The binder, a nanobody, covers two neighbouring strands of a curlin associated repeat-containing protein from Dokdonia sinensis, together with the short loop that joins them. Structures and binding outcomes alike are computed, not measured: each verdict is a prediction drawn from a modelled interface.

Target sequence: MIKIFMMVNMFLICSAVKAQTYIETETDEEQAVDASSSNGSPLSVNQIDLINLGFDLSPNPINQTLVGNKIFLTQIGEGNLLAVATQTNASEINLRQNGNENFANLQYRAKTAYTDIEQNGNRNTVFDLVNRPQLDVSLELQQNGDGLNFQRIGANNLTKSLKFNQGASTPTLIVRSVN

Starting binder sequence: DVQLVESGGGLVQAGGSLRLSCAASGFTVSDYNMYWGRQAPGKGREWVSGISGGRGFTAYASSVKGRFTISRDNAKNTLYLQMNNLKPEDTALYYCVKSKGEGGIFIVLSNNFYYWGQGTQVTVSS

Co-folded model of the target and the binder:
Amino acid sequence: MIKIFMMVNMFLICSAVKAQTYIETETDEEQAVDASSSNGSPLSVNQIDLINLGFDLSPNPINQTLVGNKIFLTQIGEGNLLAVATQTNASEINLRQNGNENFANLQYRAKTAYTDIEQNGNRNTVFDLVNRPQLDVSLELQQNGDGLNFQRIGANNLTKSLKFNQGASTPTLIVRSVN
Amino acid sequence: DVQLVESGGGLVQAGGSLRLSCAASGFTVSDYNMYWGRQAPGKGREWVSGISGGRGFTAYASSVKGRFTISRDNAKNTLYLQMNNLKPEDTALYYCVKSKGEGGIFIVLSNNFYYWGQGTQVTVSS
Repeated sequence: MIKIFMMVNMFLICSAVKAQTYIETETDEEQAVDASSSNGSPLSVNQIDLINLGFDLSPNPINQTLVGNKIFLTQIGEGNLLAVATQTNASEINLRQNGNENFANLQYRAKTAYTDIEQNGNRNTVFDLVNRPQLDVSLELQQNGDGLNFQRIGANNLTKSLKFNQGASTPTLIVRSVN
Repeated sequence: DVQLVESGGGLVQAGGSLRLSCAASGFTVSDYNMYWGRQAPGKGREWVSGISGGRGFTAYASSVKGRFTISRDNAKNTLYLQMNNLKPEDTALYYCVKSKGEGGIFIVLSNNFYYWGQGTQVTVSS
């Protein structure tokens, strides 16, 4: 798996026109970045990189309202697949797959998890793989196009709350977090 | 070996309620992901609801959110679907589905299901 991802990245890098396909947070220490405290201080390089890619990193208040572990799913079309495993105190997963052969693999070990994903088109893929029992994690993602690939591998204080609209200009985006 | 027997269907007015049951034998219901599917006349099969093995989660098609509740009774080895505020578009043959393997990953593949019961008819009149 890891070797396959590295080979894909090498091809994308050789293309020289792809959006940044892989990002990692560079510190072993998780830094809490308070959006309200950016007053008078420069944003960290990792936070600036994520914002420049089009992420909204704002904390998601929905995590504090979650009760139970629930999934709400709409599948329109053929061959759409959802795979889920959770170990959370509370979670809500909302997924809308509109088209054919869309895939979502959501694996959460977290304090709470809120997920809202819309896959509009064909052969779009989401991997959201988080193992941080103390974190409240969220992902709000729209994929509009075909063959789009989004992956969040791990989470930290910078990547625990992600909101992103993915289209053909960023066909593959992998957010890898170092704990 | 594996048997799934659905019951509890019937004719009901719009806005009414029904509780479907799926009596299972040949396996322990709580060890498996269990699902309810339905097939309306002239339509393909459609996923409705699921419950994970163990102390996992419940899952629902968005079209039944807030109206249907999946549950199970481990002592009776039985899966239930409580259907409230029924609508004419809920008219279908409802059937119980067992996952192929025990626990782990909860999987929903559109229009592709594993072991089926015979189904129980739900008809909602306007």

Residues are numbered sequentially along each chain, not by an antibody scheme.

The covered surface mixes two characters. Along the target's strands, I71, L73, L81 and A83 offer greasy side chains, while exposed backbone can pair with another strand. Around the target's loop, from Q75 to N80, the surface is mostly polar.

The starting binder meets the first strand with its framework and CDR2: W47 rests on the target's L73, and T58, Y60 and S62 form backbone hydrogen bonds along N69 to L73. Its CDR3, from I105 to S110, lies against the second strand and the loop.

## F57I/S110Q

F57, in CDR2, packs against the target's N69, I71 and V84. S110, late in CDR3, pairs backbone to backbone with the target's N80, and its side chain also bonds to N80's backbone. Is predicted binding to the target worse or better with F57I/S110Q?

Better. I57 keeps N69 and I71 but gives up V84. Q110 keeps the N80 pairing, and its side chain now reaches the backbones of Q75 and G77 as well as N80's side chain. A longer polar side chain plausibly suits this polar loop, though the two mutations are not separated. Both are carried forward in the new parent sequence.

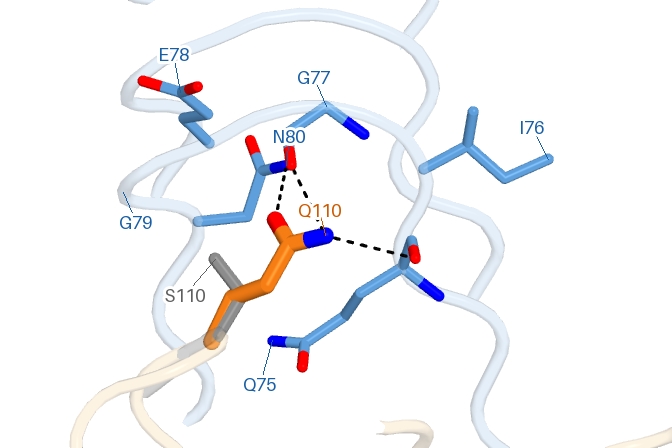
Close-up of S110Q, with the old side chain gray, the new one orange and the target's Q75, I76, G77, E78, G79 and N80 blue. Each close-up shows one of several predicted models, with close polar atoms joined by dashes; a bond that most other predictions lack is treated as absent in the text.

## F106D/I107P

In the middle of CDR3, F106 packs on the target's I71 and pairs its backbone with V84. Its neighbour I107 leans on the target's A83. What is the net effect on predicted binding when the parent sequence is altered to give the F106D/I107P variant?

A large net loss. The model finds no placement it can trust, so there are no new contacts to read. A negative charge in place of an aromatic ring is a likely poor match for I71, and proline cannot donate a backbone hydrogen bond; the shares of blame stay unknown. The parent sequence stands.

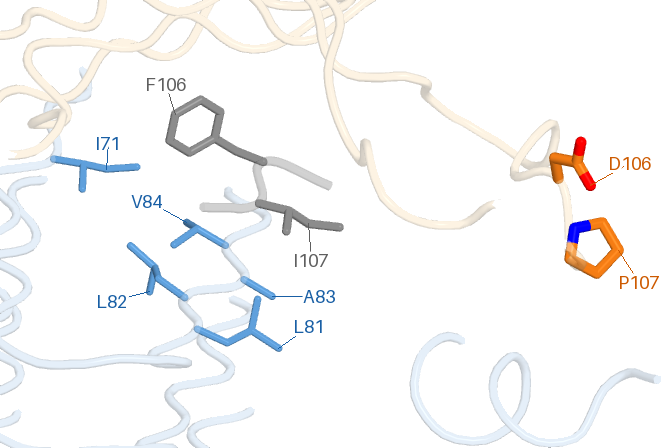
Close-up of F106D and I107P laid onto the parent sequence's pose, with the target's I71, L81, L82, A83 and V84.

## V108Y/N111R

V108 packs on the target's L73, while its backbone bonds to Q75 and pairs with L82. N111, further along CDR3, makes only slight contact with the target's G77. Relative to the parent sequence, is the V108Y/N111R variant predicted to be a tighter or a looser binder?

Much looser. Neither new residue has a reliably modelled position. Tyrosine is far larger than valine and may not fit against L73, but this variant alone cannot say which mutation matters. The parent sequence is kept.

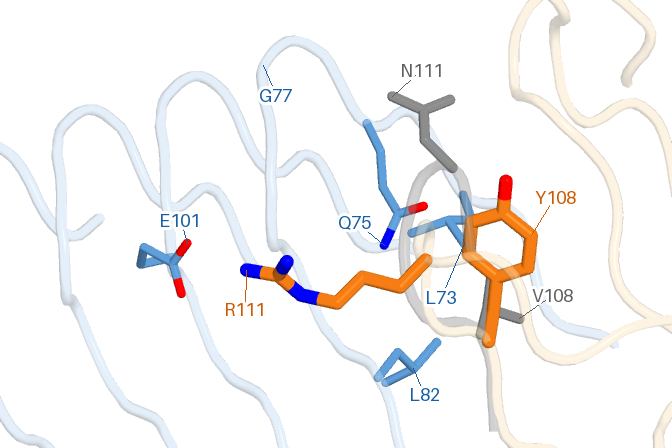
Close-up of V108Y and N111R, with the target's L73, Q75, G77, L82 and E101.

## V108Y

Now V108 changes by itself, with N111 left in place. The valine still packs on the target's L73 and holds Q75 and L82 through its backbone. Is V108Y predicted to be harmful or helpful to the complex?

Harmful, and severely so. Again no dependable pose emerges. V108Y is therefore enough for a large predicted loss without N111R, and the tyrosine's bulk is a reasonable suspect. The parent sequence does not change.

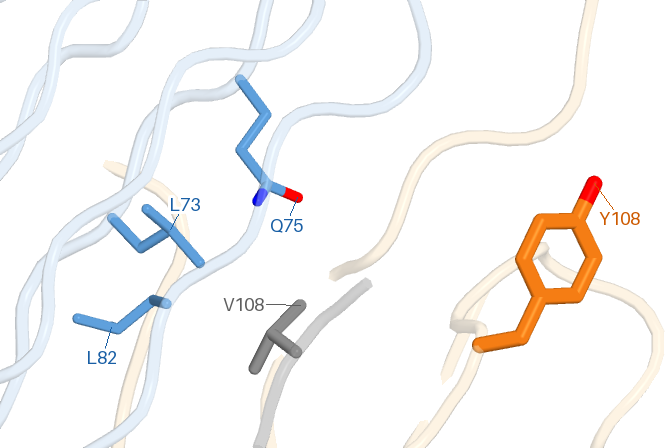
Close-up of V108Y laid onto the parent sequence's pose, with the target's L73, Q75 and L82.

## T58S/F106Y

T58, in CDR2, pairs its backbone with the target's I71. F106 packs on that same I71 and pairs with V84. Both replacements are close relatives of the originals. Is predicted binding worse or better with T58S/F106Y?

Much worse. The modelled complex loses its definition, leaving no contacts to compare. Tyrosine keeps the aromatic ring but adds a polar hydroxyl, which may sit badly beside I71; a contribution from T58S cannot be excluded. The parent sequence remains.

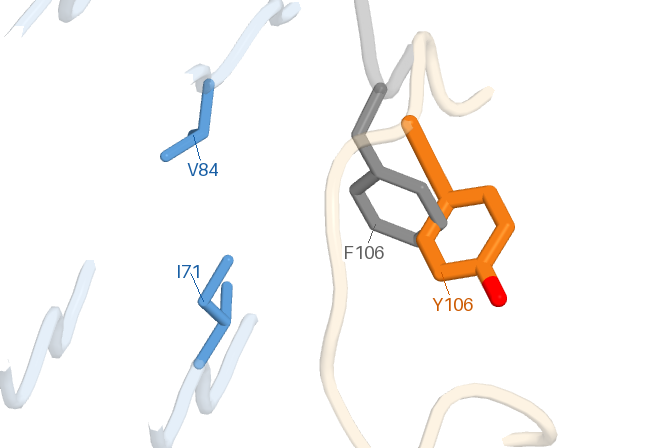
Close-up of F106Y, with the target's I71 and V84.

## F106S

Here F106 is the only residue to change, giving up its ring for a small polar side chain. In the parent sequence it packs on the target's I71 and pairs with V84. What is the net effect on predicted binding of the F106S variant?

A large net loss. No trustworthy arrangement is found. Serine is too small and too polar to replace the phenylalanine's greasy contact with I71, which probably matters here. The parent sequence carries on unaltered.

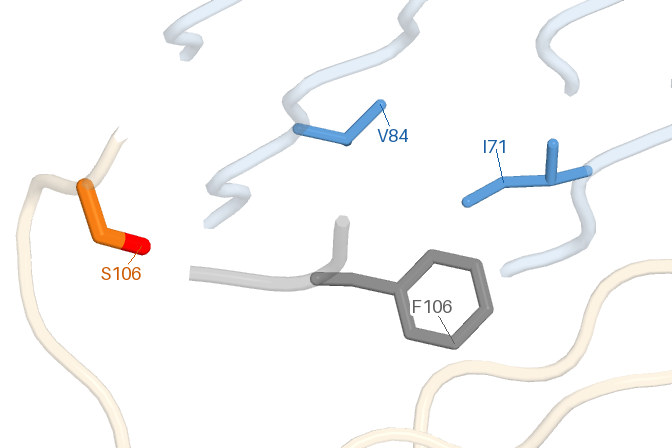
Close-up of F106S laid onto the parent sequence's pose, with the target's I71 and V84.

## A59E/Q110L

A59, in CDR2, packs on the target's I71. Q110 touches Q75, G77, E78 and N80 of the target, with side-chain hydrogen bonds to the backbones of Q75 and G77 and to N80. Relative to the parent sequence, is the A59E/Q110L variant predicted to bind tighter or looser?

Much looser. The variant has no well-defined pose. Glutamate brings charge to a greasy spot, and leucine cannot make the glutamine's side-chain hydrogen bonds; either could contribute, and nothing here divides the loss. Neither mutation is kept.

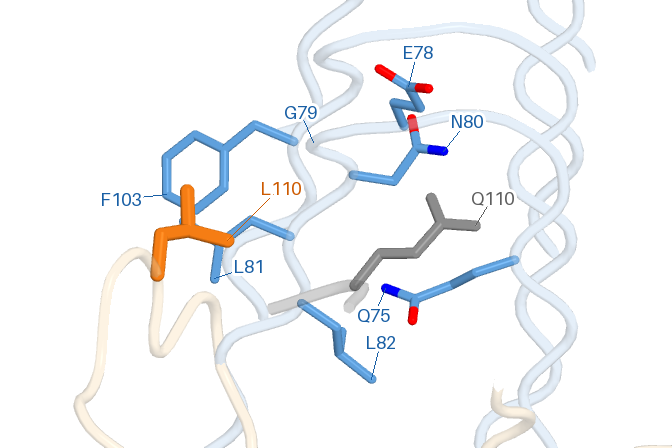
Close-up of Q110L laid onto the parent sequence's pose, with the target's Q75, E78, G79, N80, L81, L82 and F103.

## V108T

Threonine is nearly the same size as valine but carries a hydroxyl. The residue it replaces, V108, packs on the target's L73 and bonds through its backbone to Q75 and L82. Is V108T predicted to be harmful or helpful to the complex?

Harmful, by a large margin. The model offers no confident position for T108. As size hardly changes, the added polarity beside L73 is the likelier problem. The parent sequence is retained.

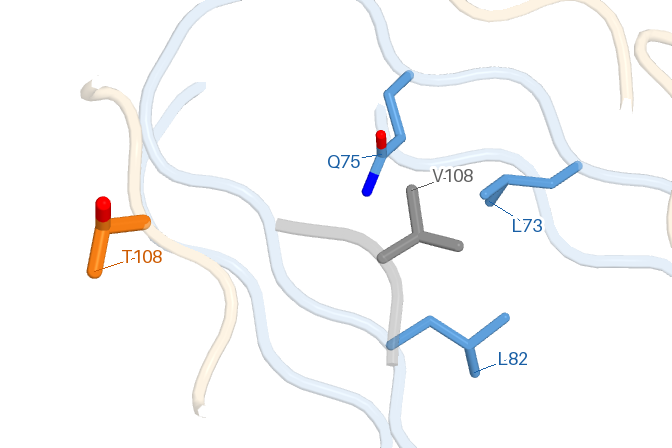
Close-up of V108T laid onto the parent sequence's pose, with the target's L73, Q75 and L82.

## F106R

F106 is tested with a long, positively charged side chain. The phenylalanine packs on the target's I71 and pairs its backbone with V84. Is predicted binding worse or better with F106R?

Much worse. The interface is no longer placed with confidence. Arginine has length to spare, but its charge is a likely mismatch for I71. The parent sequence holds its place.

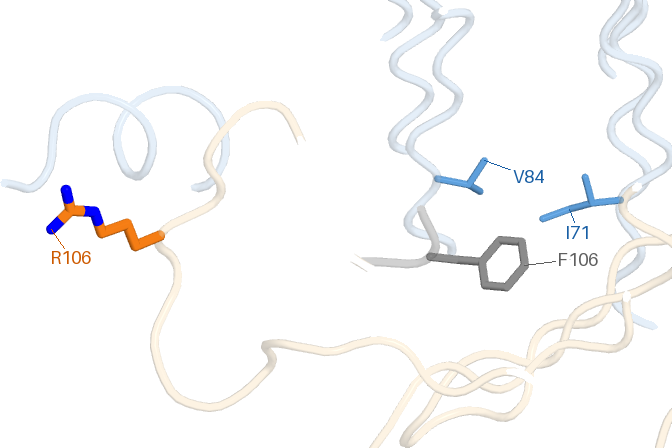
Close-up of F106R laid onto the parent sequence's pose, with the target's I71 and V84.

## I57L/A59V

Two CDR2 residues change, and both stay greasy. I57 packs on the target's N69 and I71; A59 packs on I71. What is the net effect on predicted binding of the I57L/A59V variant?

A large net loss. No firm pose remains. Greasiness is preserved, so the cause may be shape or the extra bulk at 59, but the contacts do not settle it. The parent sequence is unchanged.

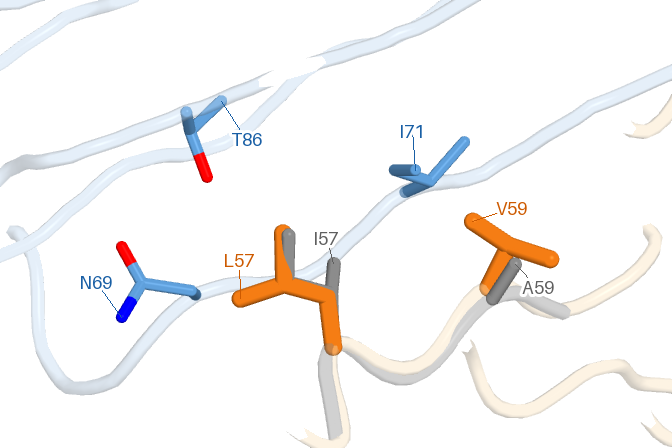
Close-up of I57L and A59V laid onto the parent sequence's pose, with the target's N69, I71 and T86.

## I107Y/N112R

I107 packs on the target's A83. N112, near the end of CDR3, has no steady contact with the target. Relative to the parent sequence, is the I107Y/N112R variant predicted to be a tighter or a looser binder?

Tighter. Y107 makes only light contact with the target's L81, L82 and A83, and R112 still has no steady partner. These contacts do not explain the gain, nor show which mutation brings it. Both join the parent sequence.

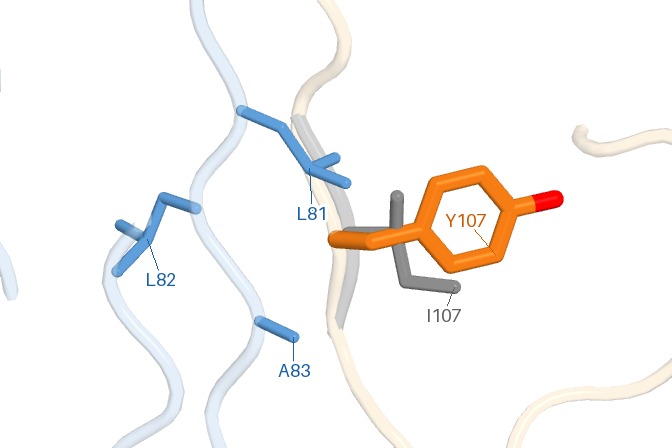
Close-up of I107Y, with the target's L81, L82 and A83.

## I57G/V108A

Both mutations trim a greasy side chain. I57 packs on the target's N69 and I71, and V108 packs on L73 while its backbone holds Q75 and L82. Is I57G/V108A predicted to be harmful or helpful to the complex?

Harmful, and heavily. The model cannot place the variant reliably. Less greasy surface is available to cover I71 and L73, a plausible cause, though the two losses are not told apart. The parent sequence stays.

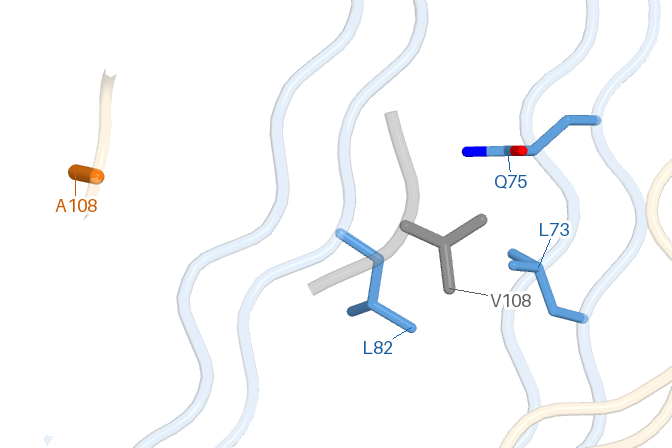
Close-up of V108A laid onto the parent sequence's pose, with the target's L73, Q75 and L82.

## I105R

I105 opens the stretch of CDR3 that touches the target, packing on A83. Is predicted binding worse or better with I105R?

Much worse. The new side chain has no dependable position. A single mutation is responsible this time, and a charged arginine is probably ill-suited to the small, greasy A83. It is not carried forward.

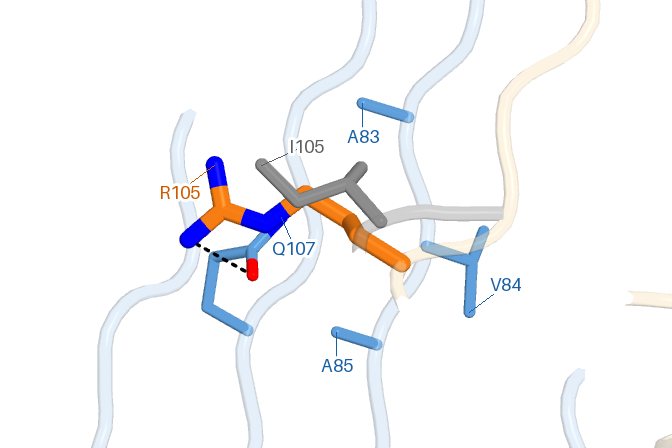
Close-up of I105R, with the target's A83, V84, A85 and Q107.

## R55E/Q110R

R55, in CDR2, bonds through its side chain to the backbone of the target's T86. Q110's side chain now bonds to the backbones of Q75, G77 and N80 and to N80's side chain. What is the net effect on predicted binding of the R55E/Q110R variant?

A large net loss. E55 only grazes the target's T86 and Q87, and R110 keeps just one hydrogen bond, to the backbone of G77. The thinner network at 110 may contribute, but E55 also reverses a charge, so the cause stays shared. The parent sequence is kept.

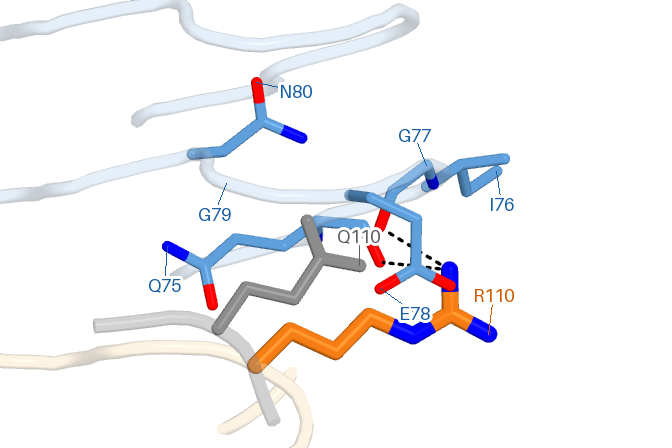
Close-up of Q110R, with the target's Q75, I76, G77, E78, G79 and N80.

## Y107I/Q110T

Y107 lightly touches the target's L81, L82 and A83. Q110 holds its hydrogen-bond network around Q75, G77 and N80. Relative to the parent sequence, is the Y107I/Q110T variant predicted to bind tighter or looser?

Much looser. I107 touches the same three residues as the tyrosine. T110 still bonds to Q75 and N80 but no longer reaches G77 or packs on E78, while the binder's L109 gains contact with G79. The shorter side chain at 110 is a possible cause, not a proven one. The parent sequence stands.

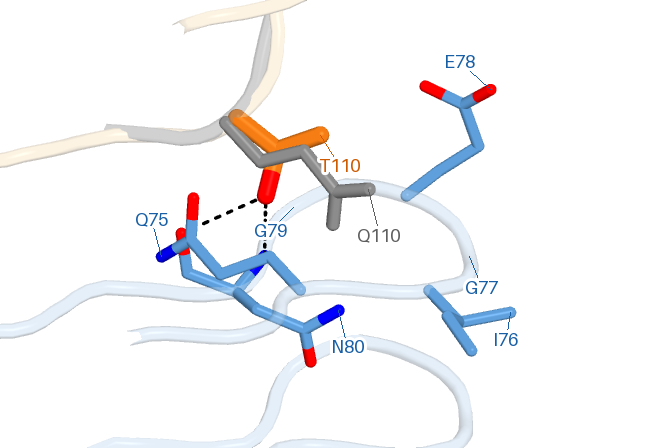
Close-up of Q110T, with the target's Q75, I76, G77, E78, G79 and N80.

## R55G

R55 is changed by itself, removing the whole side chain that bonds to the backbone of the target's T86. Is R55G predicted to be harmful or helpful to the complex?

Helpful. G55 has no steady contact with the target, and I57 also loses its packing on N69. The contacts alone would suggest the opposite, so they do not explain the gain; perhaps the arginine's bond is worth little here. R55G enters the parent sequence.

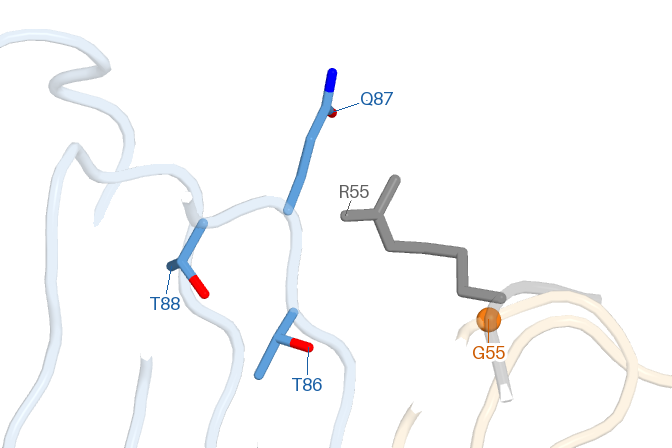
Close-up of R55G, with the target's T86, Q87 and T88.

## F106R/Q110S

F106 packs on the target's I71 and pairs with V84; Q110 bonds around Q75, G77 and N80. Is predicted binding worse or better with F106R/Q110S?

Much worse. No credible pose is found. F106R already causes a large predicted loss by itself, so a charge facing I71 may account for this one, and the effect of Q110S remains hidden. The parent sequence is final.

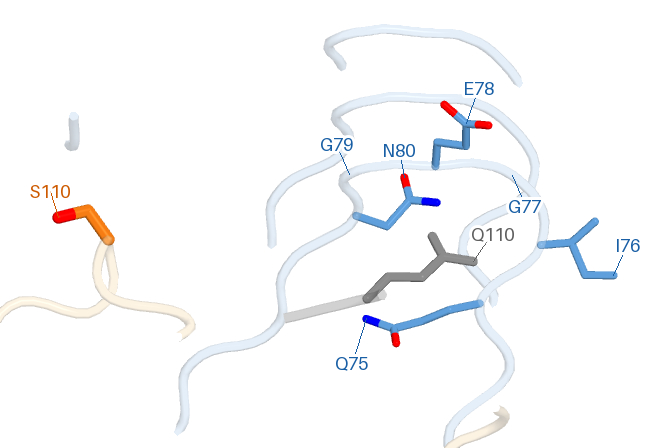
Close-up of Q110S laid onto the parent sequence's pose, with the target's Q75, I76, G77, E78, G79 and N80.

## What this target wants

The best design carries R55G, F57I, I107Y, S110Q and N112R, and is predicted to bind far better than the starting sequence.

Final binder sequence: DVQLVESGGGLVQAGGSLRLSCAASGFTVSDYNMYWGRQAPGKGREWVSGISGGGGITAYASSVKGRFTISRDNAKNTLYLQMNNLKPEDTALYYCVKSKGEGGIFYVLQNRFYYWGQGTQVTVSS

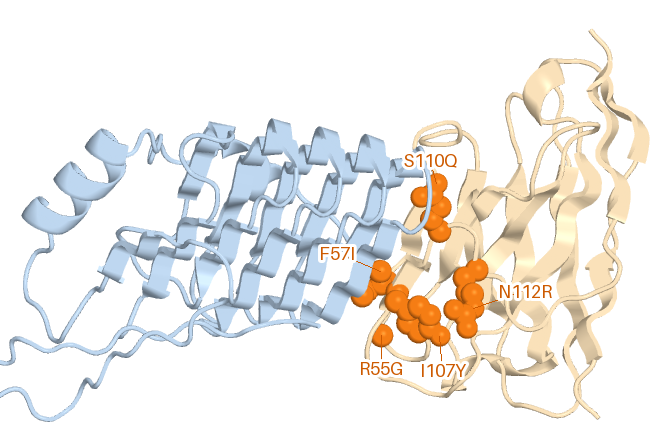
The whole final complex, with the target pale blue, the binder pale orange and the side chains that differ from the start shown as orange spheres.

The predictions favor a binder that lays greasy side chains along the target's strands and a polar one at its loop. In CDR3, they favor phenylalanine at 106, against I71: serine and arginine each fail alone, and aspartate and tyrosine fail in pairs. Valine at 108, against L73, looks equally demanding, since tyrosine and threonine each fail alone. At 105, facing A83, isoleucine is favored over arginine.

In CDR2, isoleucine at 57 and alanine at 59 belong to the best design, but every test of them came in a pair, so their individual worth is less certain. Glutamine at 110 suits the polar loop in the models; leucine, arginine, threonine and serine all accompany losses there, always beside another mutation. Tyrosine at 107 arrives with a gain shared with N112R.

What to avoid is charge or added polarity against I71, L73 and A83. A hydrogen bond is also no guarantee of value: losing R55's bond to T86 comes with a predicted improvement.